# Side-chain swaps in a minibinder against a YtkA-like protein

The target was a YtkA-like domain-containing protein from a Gammaproteobacteria bacterium. Its site combined strands and loops, with nonpolar side chains lying among histidines and charged groups.

Target sequence: MPSRLPLALALLFAPALAWNEAQTDFTVITEGGKLLAISSELSPLEINRMHDWRLRLTDGAGAPVTGARFEVQGGMPEHDHGLPTLPEVTDELEPGVYLLQGLRFHMPGRWLIEFGIRLGEDADGASLEFEL

Starting binder, 93 residues: MGKLEDELIVPLYFQTEDGKYGALVFYLYKYSGRYYLAAGLTDTYDTLEEVLKNAETLANFSDPPQRLDEEEFKKAKKILEVLKKQKKVFPIQ

A model of the two together, with the target as the first chain:
Amino acid sequence: MPSRLPLALALLFAPALAWNEAQTDFTVITEGGKLLAISSELSPLEINRMHDWRLRLTDGAGAPVTGARFEVQGGMPEHDHGLPTLPEVTDELEPGVYLLQGLRFHMPGRWLIEFGIRLGEDADGASLEFEL
Amino acid sequence: MGKLEDELIVPLYFQTEDGKYGALVFYLYKYSGRYYLAAGLTDTYDTLEEVLKNAETLANFSDPPQRLDEEEFKKAKKILEVLKKQKKVFPIQ
């Protein structure tokens, strides 16, 4: 029985796993041709668990797109309703990487998330659809 | 990393004139120092048991949650806590 006890002991003392911010859970192309790569704090997503996303926005050349303002809406198209929370982008953590706080997908099914993106006077947008 | 600092979910059950049951569900929460109130509405069902089991996950949230200040949050929380303890079924129409 050489390895079972040490593994069980390691599991008892393992630190809480940090959010793997390099992991990409979704990628969409914006209407304006930018790339929006999304990393979820909960990966895989979990029903009815409050969590955050990191949004990486890059242009067609791969350069970070800084100074964006986001408006985020979500809902379930088949149920004609929105999210039970108000997700908000609260910080640009580094150039082109934004913290979207306060997501909770309270029901299983098809979700649609819409990103309104403002870059100075220019408007852009993206949509993400997934099954949970 | 955000932090859920407080939450309160309160279903207010109702009965329609045709005898079906539903709930108006309030979701009051504080997340990373910001205060929010959402309200959602379930479909109606033939029995109260159907709504009691899952009102909080059955609610449709058609409007975005409202941002509140701290005083609005405290007032809403006090009211909702009283309503939660009552567990009444309100007739409508």

All structures and outcomes here were computed, so the effects on binding are presumably reasonable guesses rather than measurements. Each trial was made from the best design so far and compared with it.

## The binder's strands and amino terminus

Trial 1 changed arginine 34 to alanine and ranked worse. From the binder's third strand, Arg34 had formed a salt bridge with target Glu88 and a hydrogen bond to target Gln101. A methyl group could supply neither, which probably explained why no reliable complex was predicted.

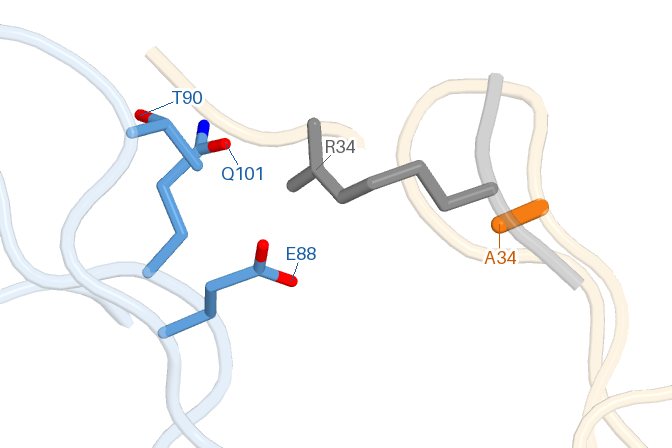
Arginine 34 to alanine near target Glu88, Thr90 and Gln101, with the old side chain gray, the new one orange and target residues blue. Throughout, dashed lines are the polar contacts of just the one model drawn; only those that persist from model to model count as bonds in the text.

In trial 2, swapping glutamate 7 to alanine was predicted to impair binding. Glu7, on the binder's first strand, had paired with target Arg104. Without its carboxylate the binder's placement became uncertain, suggesting that this charge pair helped to position the starting design.

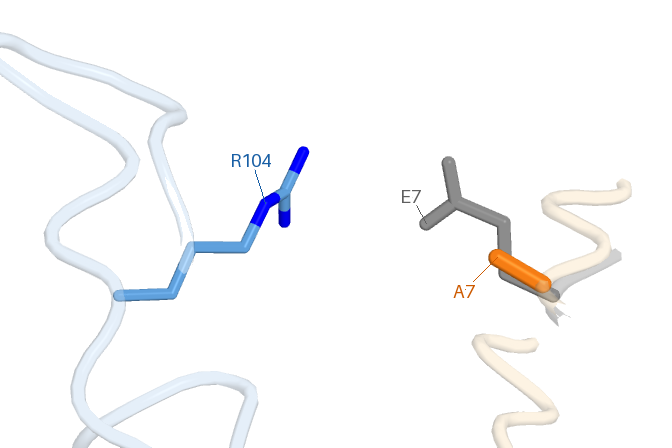
Glutamate 7 to alanine beside target Arg104.

Trial 3 combined glycine 2 to histidine with tyrosine 31 to tryptophan, and ranked far worse. The binder's Gly2 backbone and second-strand Tyr31 had both hydrogen-bonded to target Asp52, and the tyrosine had also rested against target Met50, Gln101 and Gly102. No dependable arrangement emerged. Tryptophan's bulk and lack of a hydroxyl may have been responsible, but so may the loss of glycine's flexibility.

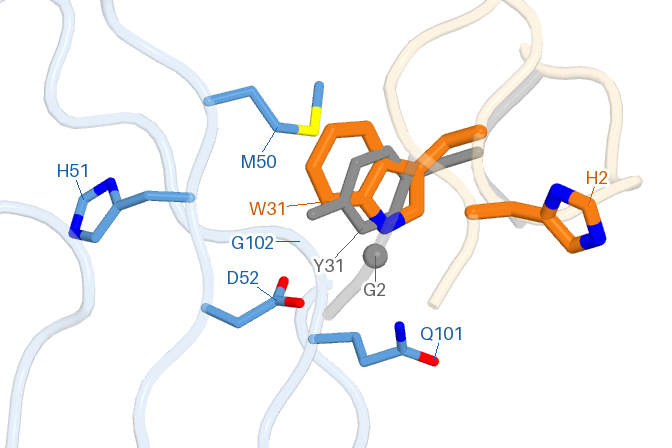
Tyrosine 31 to tryptophan and glycine 2 to histidine, with target Met50, Asp52, Gln101 and Gly102.

Trial 4 swapped arginine 34 to glutamine, which ranked far worse. The binder again lacked a credible position on the target. Glutamine could donate hydrogen bonds but was shorter and uncharged, so together with the alanine result this suggested a need for arginine's reach, its charge or both.

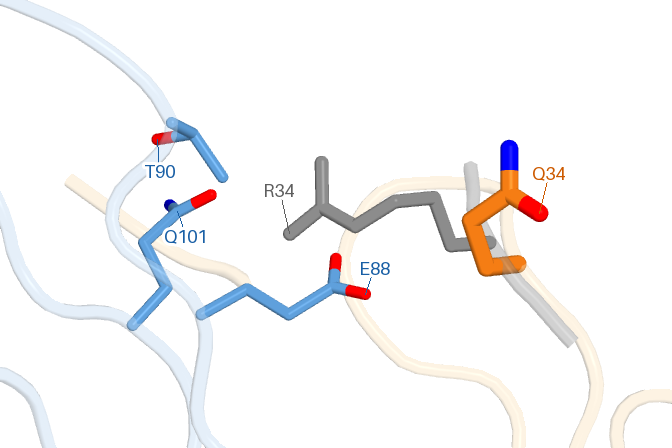
Arginine 34 to glutamine near target Glu88, Thr90 and Gln101.

Leucine 4 to valine and glutamate 7 to methionine, in trial 5, were predicted to impair binding greatly. The binder's Leu4 had only grazed target Met50 and Arg104, while methionine, like alanine, could not replace the salt bridge to Arg104. That loss plausibly contributed to the unresolved complex, although the valine was not tested separately. With none of these swaps kept, the starting binder remained the best design so far.

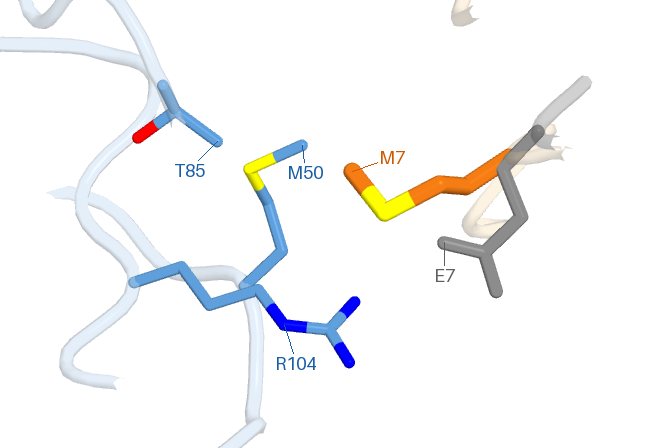
Glutamate 7 to methionine with target Met50, Thr85 and Arg104.

## The loop after the helix and the neighbouring strands

Trial 6 changed serine 32 to alanine, asparagine 60 to tyrosine and phenylalanine 61 to tyrosine, and ranked better. The binder's Asn60 had engaged only target His81, whereas Tyr60 hydrogen-bonded to target His79 and lay against His79, His81 and Met107. Binder Tyr61 kept the backbone hydrogen bond to target Gly82 and the packing on Pro84 and His106, and added Leu83. Ala32, like the serine, merely brushed target Gln101, and binder Gly2 lost its bond to Asp52. Broader aromatic coverage of this histidine-rich patch seemed the likely benefit, and all three swaps were carried forward.

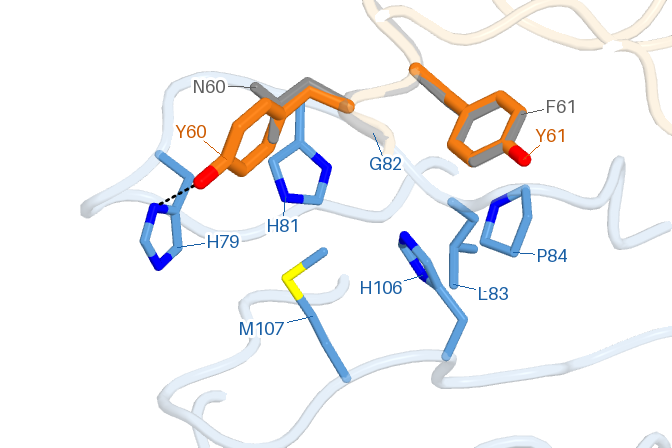
Asparagine 60 to tyrosine and phenylalanine 61 to tyrosine, with target His79, His81, Leu83, Pro84, His106 and Met107.

In trial 7, glutamate 7 to aspartate together with tyrosine 61 to phenylalanine ranked worse. The binder's Glu7 now had no persistent target contact, and neither did aspartate. Phe61 kept the bond to target Gly82 but no longer reached Leu83. This hinted at a benefit from tyrosine, though an indirect cost of the aspartate could not be excluded.

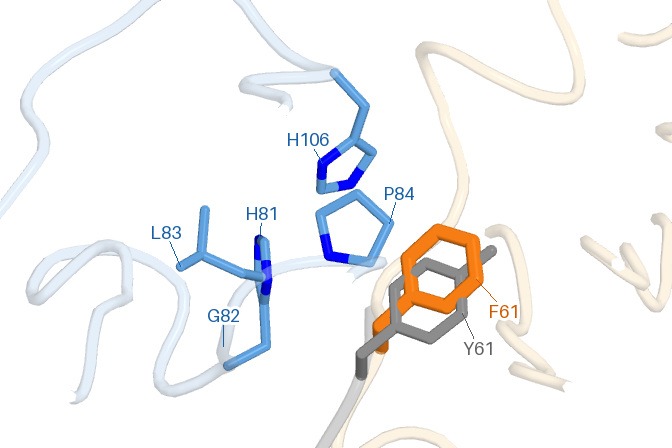
Tyrosine 61 to phenylalanine with target Gly82, Leu83, Pro84 and His106.

Trial 8 introduced glutamate 56 to lysine, proline 65 to arginine and arginine 67 to tyrosine, a combination predicted to impair binding. Lys56 lost the glutamate's faint contact with target His106, and Arg65 gave up the proline's packing on target Thr85 and Leu86. Tyr67 leaned on target Glu88 in place of a salt bridge. The binder shifted, gaining some packing along its strands but losing the Ala59 backbone bond to target His106 and Tyr60's packing on target His79. No single swap could be blamed.

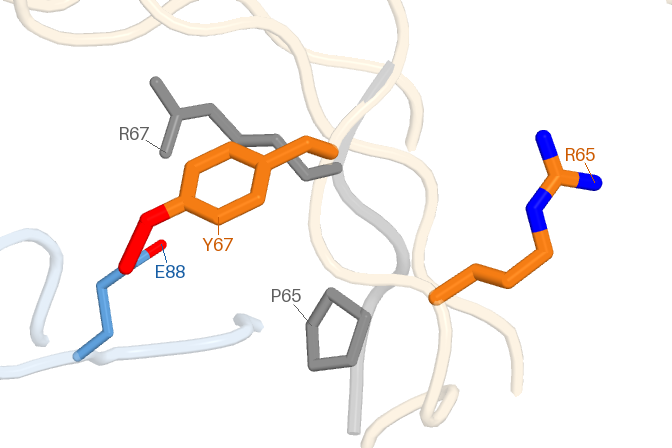
Proline 65 to arginine and arginine 67 to tyrosine near target Glu88, with the old binder superimposed on the variant.

Trial 9, tyrosine 29 to tryptophan, ranked worse. Both rings, projecting from the binder's second strand, covered target Met50 and Thr85, but only tyrosine hydrogen-bonded to the backbone of target Leu86. Binder Tyr27 and Tyr61 also lost their packing on target Pro84 and Leu83, respectively. The position appeared to favor a ring of tyrosine's size with a hydroxyl at its tip.

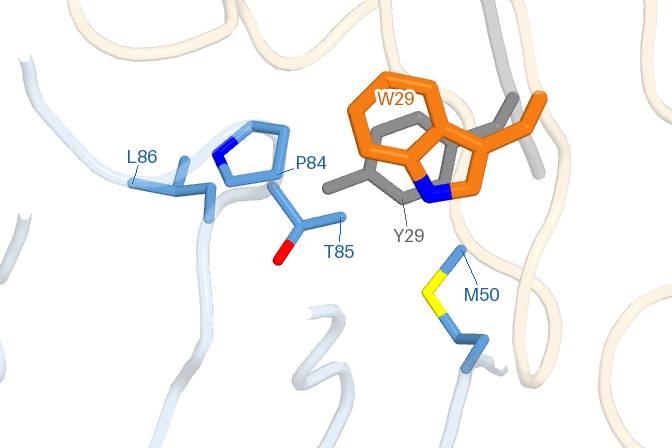
Tyrosine 29 to tryptophan with target Met50, Pro84, Thr85 and Leu86.

For trial 10, the swaps were methionine 1 to histidine, tyrosine 29 to methionine and tyrosine 61 to leucine, and the variant ranked far worse. Binder Met1 had made no lasting contact in the best design so far, but both tyrosines had been well engaged. Removing their rings and the Tyr29 hydroxyl together may explain why no convincing complex formed in the prediction.

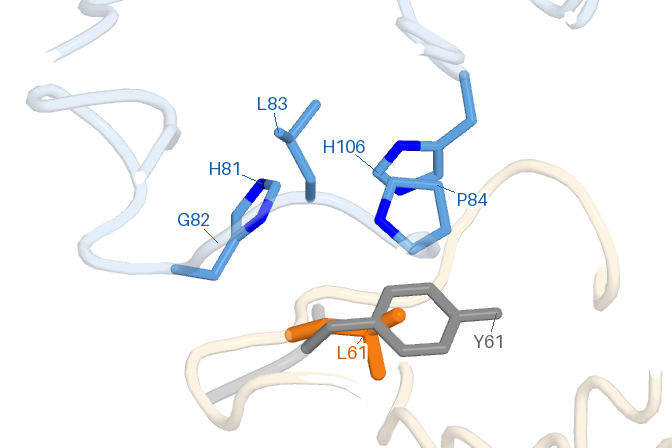
Tyrosine 61 to leucine with target Gly82, Leu83, Pro84 and His106, the variant overlaid on the earlier design.

Trial 11 returned tyrosine 60 to asparagine and was predicted to impair binding. Asparagine hydrogen-bonded to target His81 but left His79 and Met107 uncovered. This lone reversal isolated Tyr60 as a contributor to the gain in trial 6, probably because its ring spanned more of the patch.

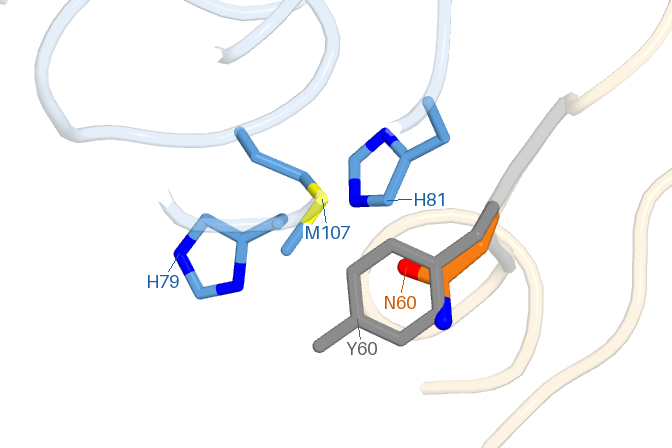
Tyrosine 60 to asparagine with target His79, His81 and Met107.

## The face of the binder's sheet

In trial 12, tyrosine 36 to isoleucine ranked about the same and was not kept. On the binder's third strand, isoleucine preserved the packing on target Leu86 but not the hydrogen bond to target Glu88. Elsewhere, binder Arg34 lost its bond to target Gln101, and binder Met1 settled against target Trp19. Nonpolar contact with Leu86 seemed to matter more here than the hydroxyl.

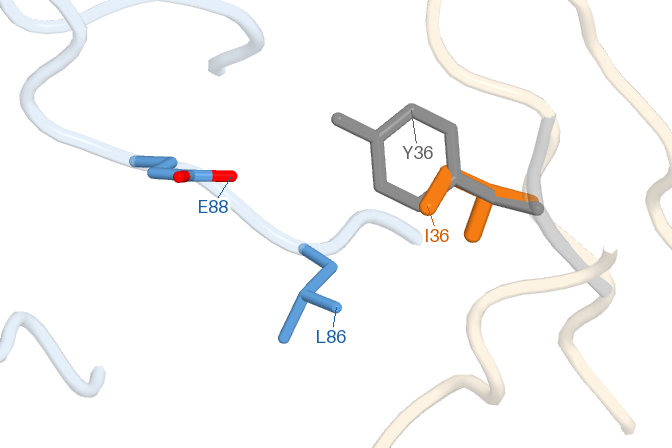
Tyrosine 36 to isoleucine with target Leu86 and Glu88.

Trial 13 paired tyrosine 27 to phenylalanine with tyrosine 60 to asparagine, and ranked worse. Phe27, on the binder's second strand, still lay against target Pro84 and Arg104 and added Thr85. Asn60 again relinquished target His79 and Met107. Because that reversal had ranked worse alone, the result did not show that position 27 needed its hydroxyl.

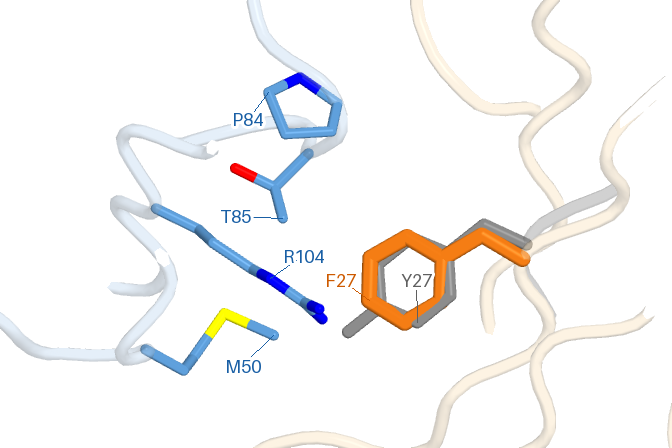
Tyrosine 27 to phenylalanine with target Pro84, Thr85 and Arg104.

Glutamate 7 to aspartate and tyrosine 36 to leucine, in trial 14, were predicted to impair binding. Asp7 stayed clear of the target, and Leu36, unlike isoleucine, scarcely reached target Leu86. Binder Arg34 traded its bond to target Gln101 for one to the Leu86 backbone, and binder Tyr61 lost target Leu83. Poorer packing at position 36 was a plausible cause, but the aspartate, also present in trial 7, confounded the comparison.

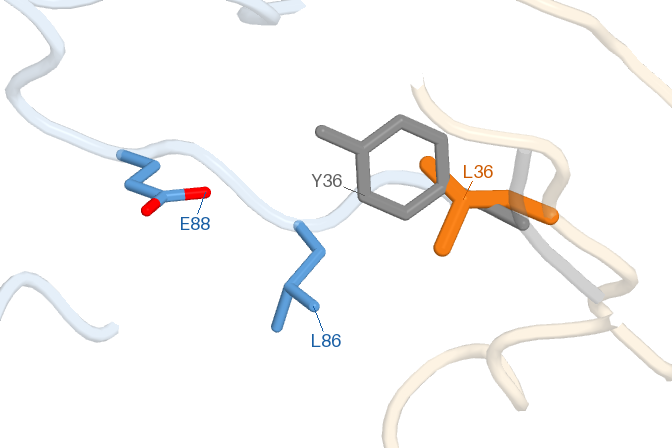
Tyrosine 36 to leucine with target Leu86 and Glu88.

Trial 15 swapped tyrosine 27 to methionine and arginine 34 to tyrosine, and ranked far worse. The binder lost both the ring that had covered target Pro84 and Arg104 and the charge that had paired with target Glu88, and could not be placed reliably. This agreed with the earlier Arg34 replacements, leaving the methionine's own effect unknown.

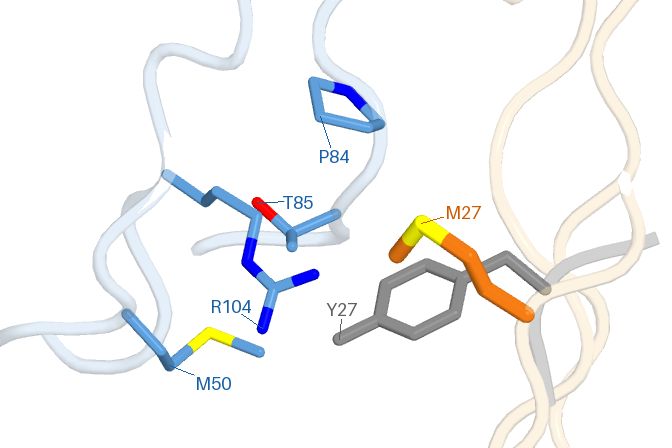
Tyrosine 27 to methionine with target Pro84, Thr85 and Arg104.

## The binder's helix and the rim of the interface

Trial 16 changed glutamate 56 to phenylalanine, which ranked far better. From the binder's first helix, glutamate had made only glancing contact with target His106. Phenylalanine nestled against target Asn48, Pro84, Arg104 and His106, while binder Tyr27 gave up its packing on Arg104. Proline rings and the flat groups of arginine and histidine suit aromatic partners, so the ring probably filled an underused space. This variant became the best design so far.

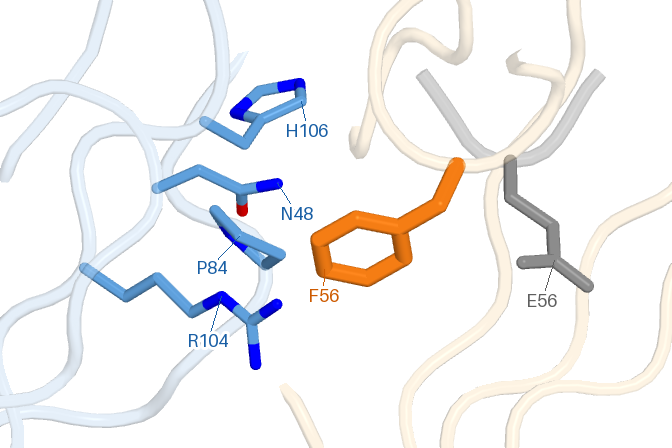
Glutamate 56 to phenylalanine with target Asn48, Pro84, Arg104 and His106.

In trial 17, glutamine 15 to lysine with alanine 32 to asparagine left the ranking essentially unchanged. Binder position 15 stayed away from the target. Asn32 packed against and hydrogen-bonded to target Gln101, and binder Gly2 regained its bond to target Asp52. These polar contacts may have merely replaced bonds to water, and the swaps were not kept.

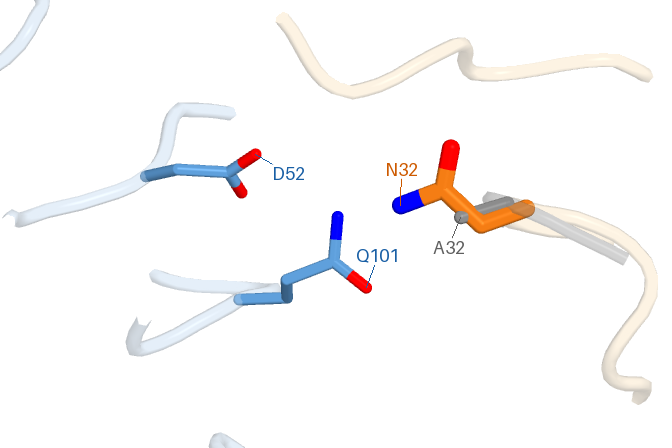
Alanine 32 to asparagine with target Asp52 and Gln101.

Trial 18 combined alanine 38 to valine with phenylalanine 56 to glutamine, and was predicted to impair binding greatly. Val38, on the binder's third strand, pressed more closely on target Pro84, and binder Tyr27 returned to target Arg104. Gln56, however, offered only a hydrogen bond to target Asn48. Given trial 16, losing the ring was the likelier cause, although the valine was not isolated.

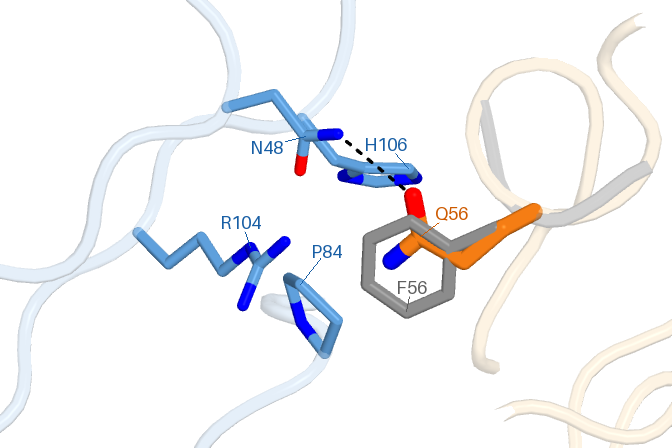
Phenylalanine 56 to glutamine with target Asn48, Pro84, Arg104 and His106.

Trial 19 swapped tyrosine 13 to proline and serine 62 to phenylalanine, and ranked better. Neither Pro13, in the binder's first strand, nor the loop residue Phe62 contacted the target consistently, whereas Ser62 had skimmed target Asp80, His81 and Gly82. Binder Ala38 gained packing on target Pro84, but the contacts did not clearly explain the improvement. Both swaps were kept.

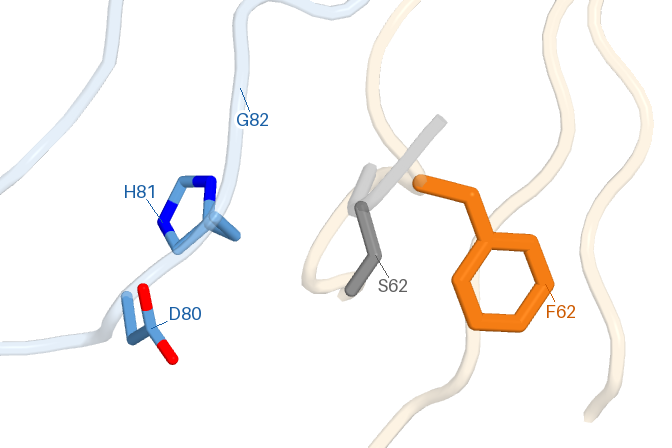
Serine 62 to phenylalanine with target Asp80, His81 and Gly82.

## The complete interface

The design from trial 19 was the best overall, ranking far better than the start with a confidently predicted interface. It carried Pro13, Ala32, Phe56, Tyr60, Tyr61 and Phe62.

Final binder: MGKLEDELIVPLPFQTEDGKYGALVFYLYKYAGRYYLAAGLTDTYDTLEEVLKNAFTLAYYFDPPQRLDEEEFKKAKKILEVLKKQKKVFPIQ

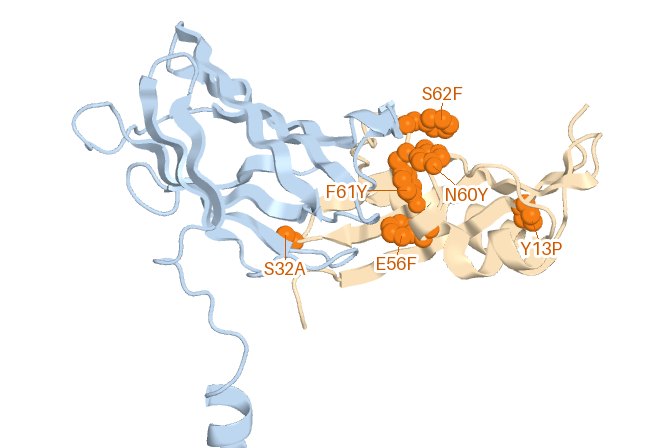
The final complex, with the target pale blue, the binder pale orange and side chains that differ from the start as orange spheres.

The predictions favored aromatic coverage of the target's loops and nearby histidines. The clearest cases were binder Phe56 against target Asn48, Pro84, Arg104 and His106, and binder Tyr60 across target His79, His81 and Met107. Binder Tyr61 extended this surface and bonded to target Gly82 through its backbone. On the binder's sheet, Tyr29 joined packing on target Met50 to a hydrogen bond with Leu86, and Tyr31 did likewise with Met50 and Asp52. Position 36 accepted tyrosine or isoleucine against target Leu86.

Charged residues complemented these rings. The predictions favored arginine at binder position 34, which in the final model bonded to target Gln101 and lay on Thr90, while binder Arg67 paired with target Glu88. Binder Glu7 again formed a salt bridge with target Arg104, and binder Lys3 paired with target Glu41 and Asp52.

The predictions argued against replacing Arg34, removing the charge at position 7, enlarging Tyr29 to tryptophan, or exchanging the rings at positions 56 and 60 for smaller polar side chains. Extra hydrogen bonds at the rim brought no evident predicted gain.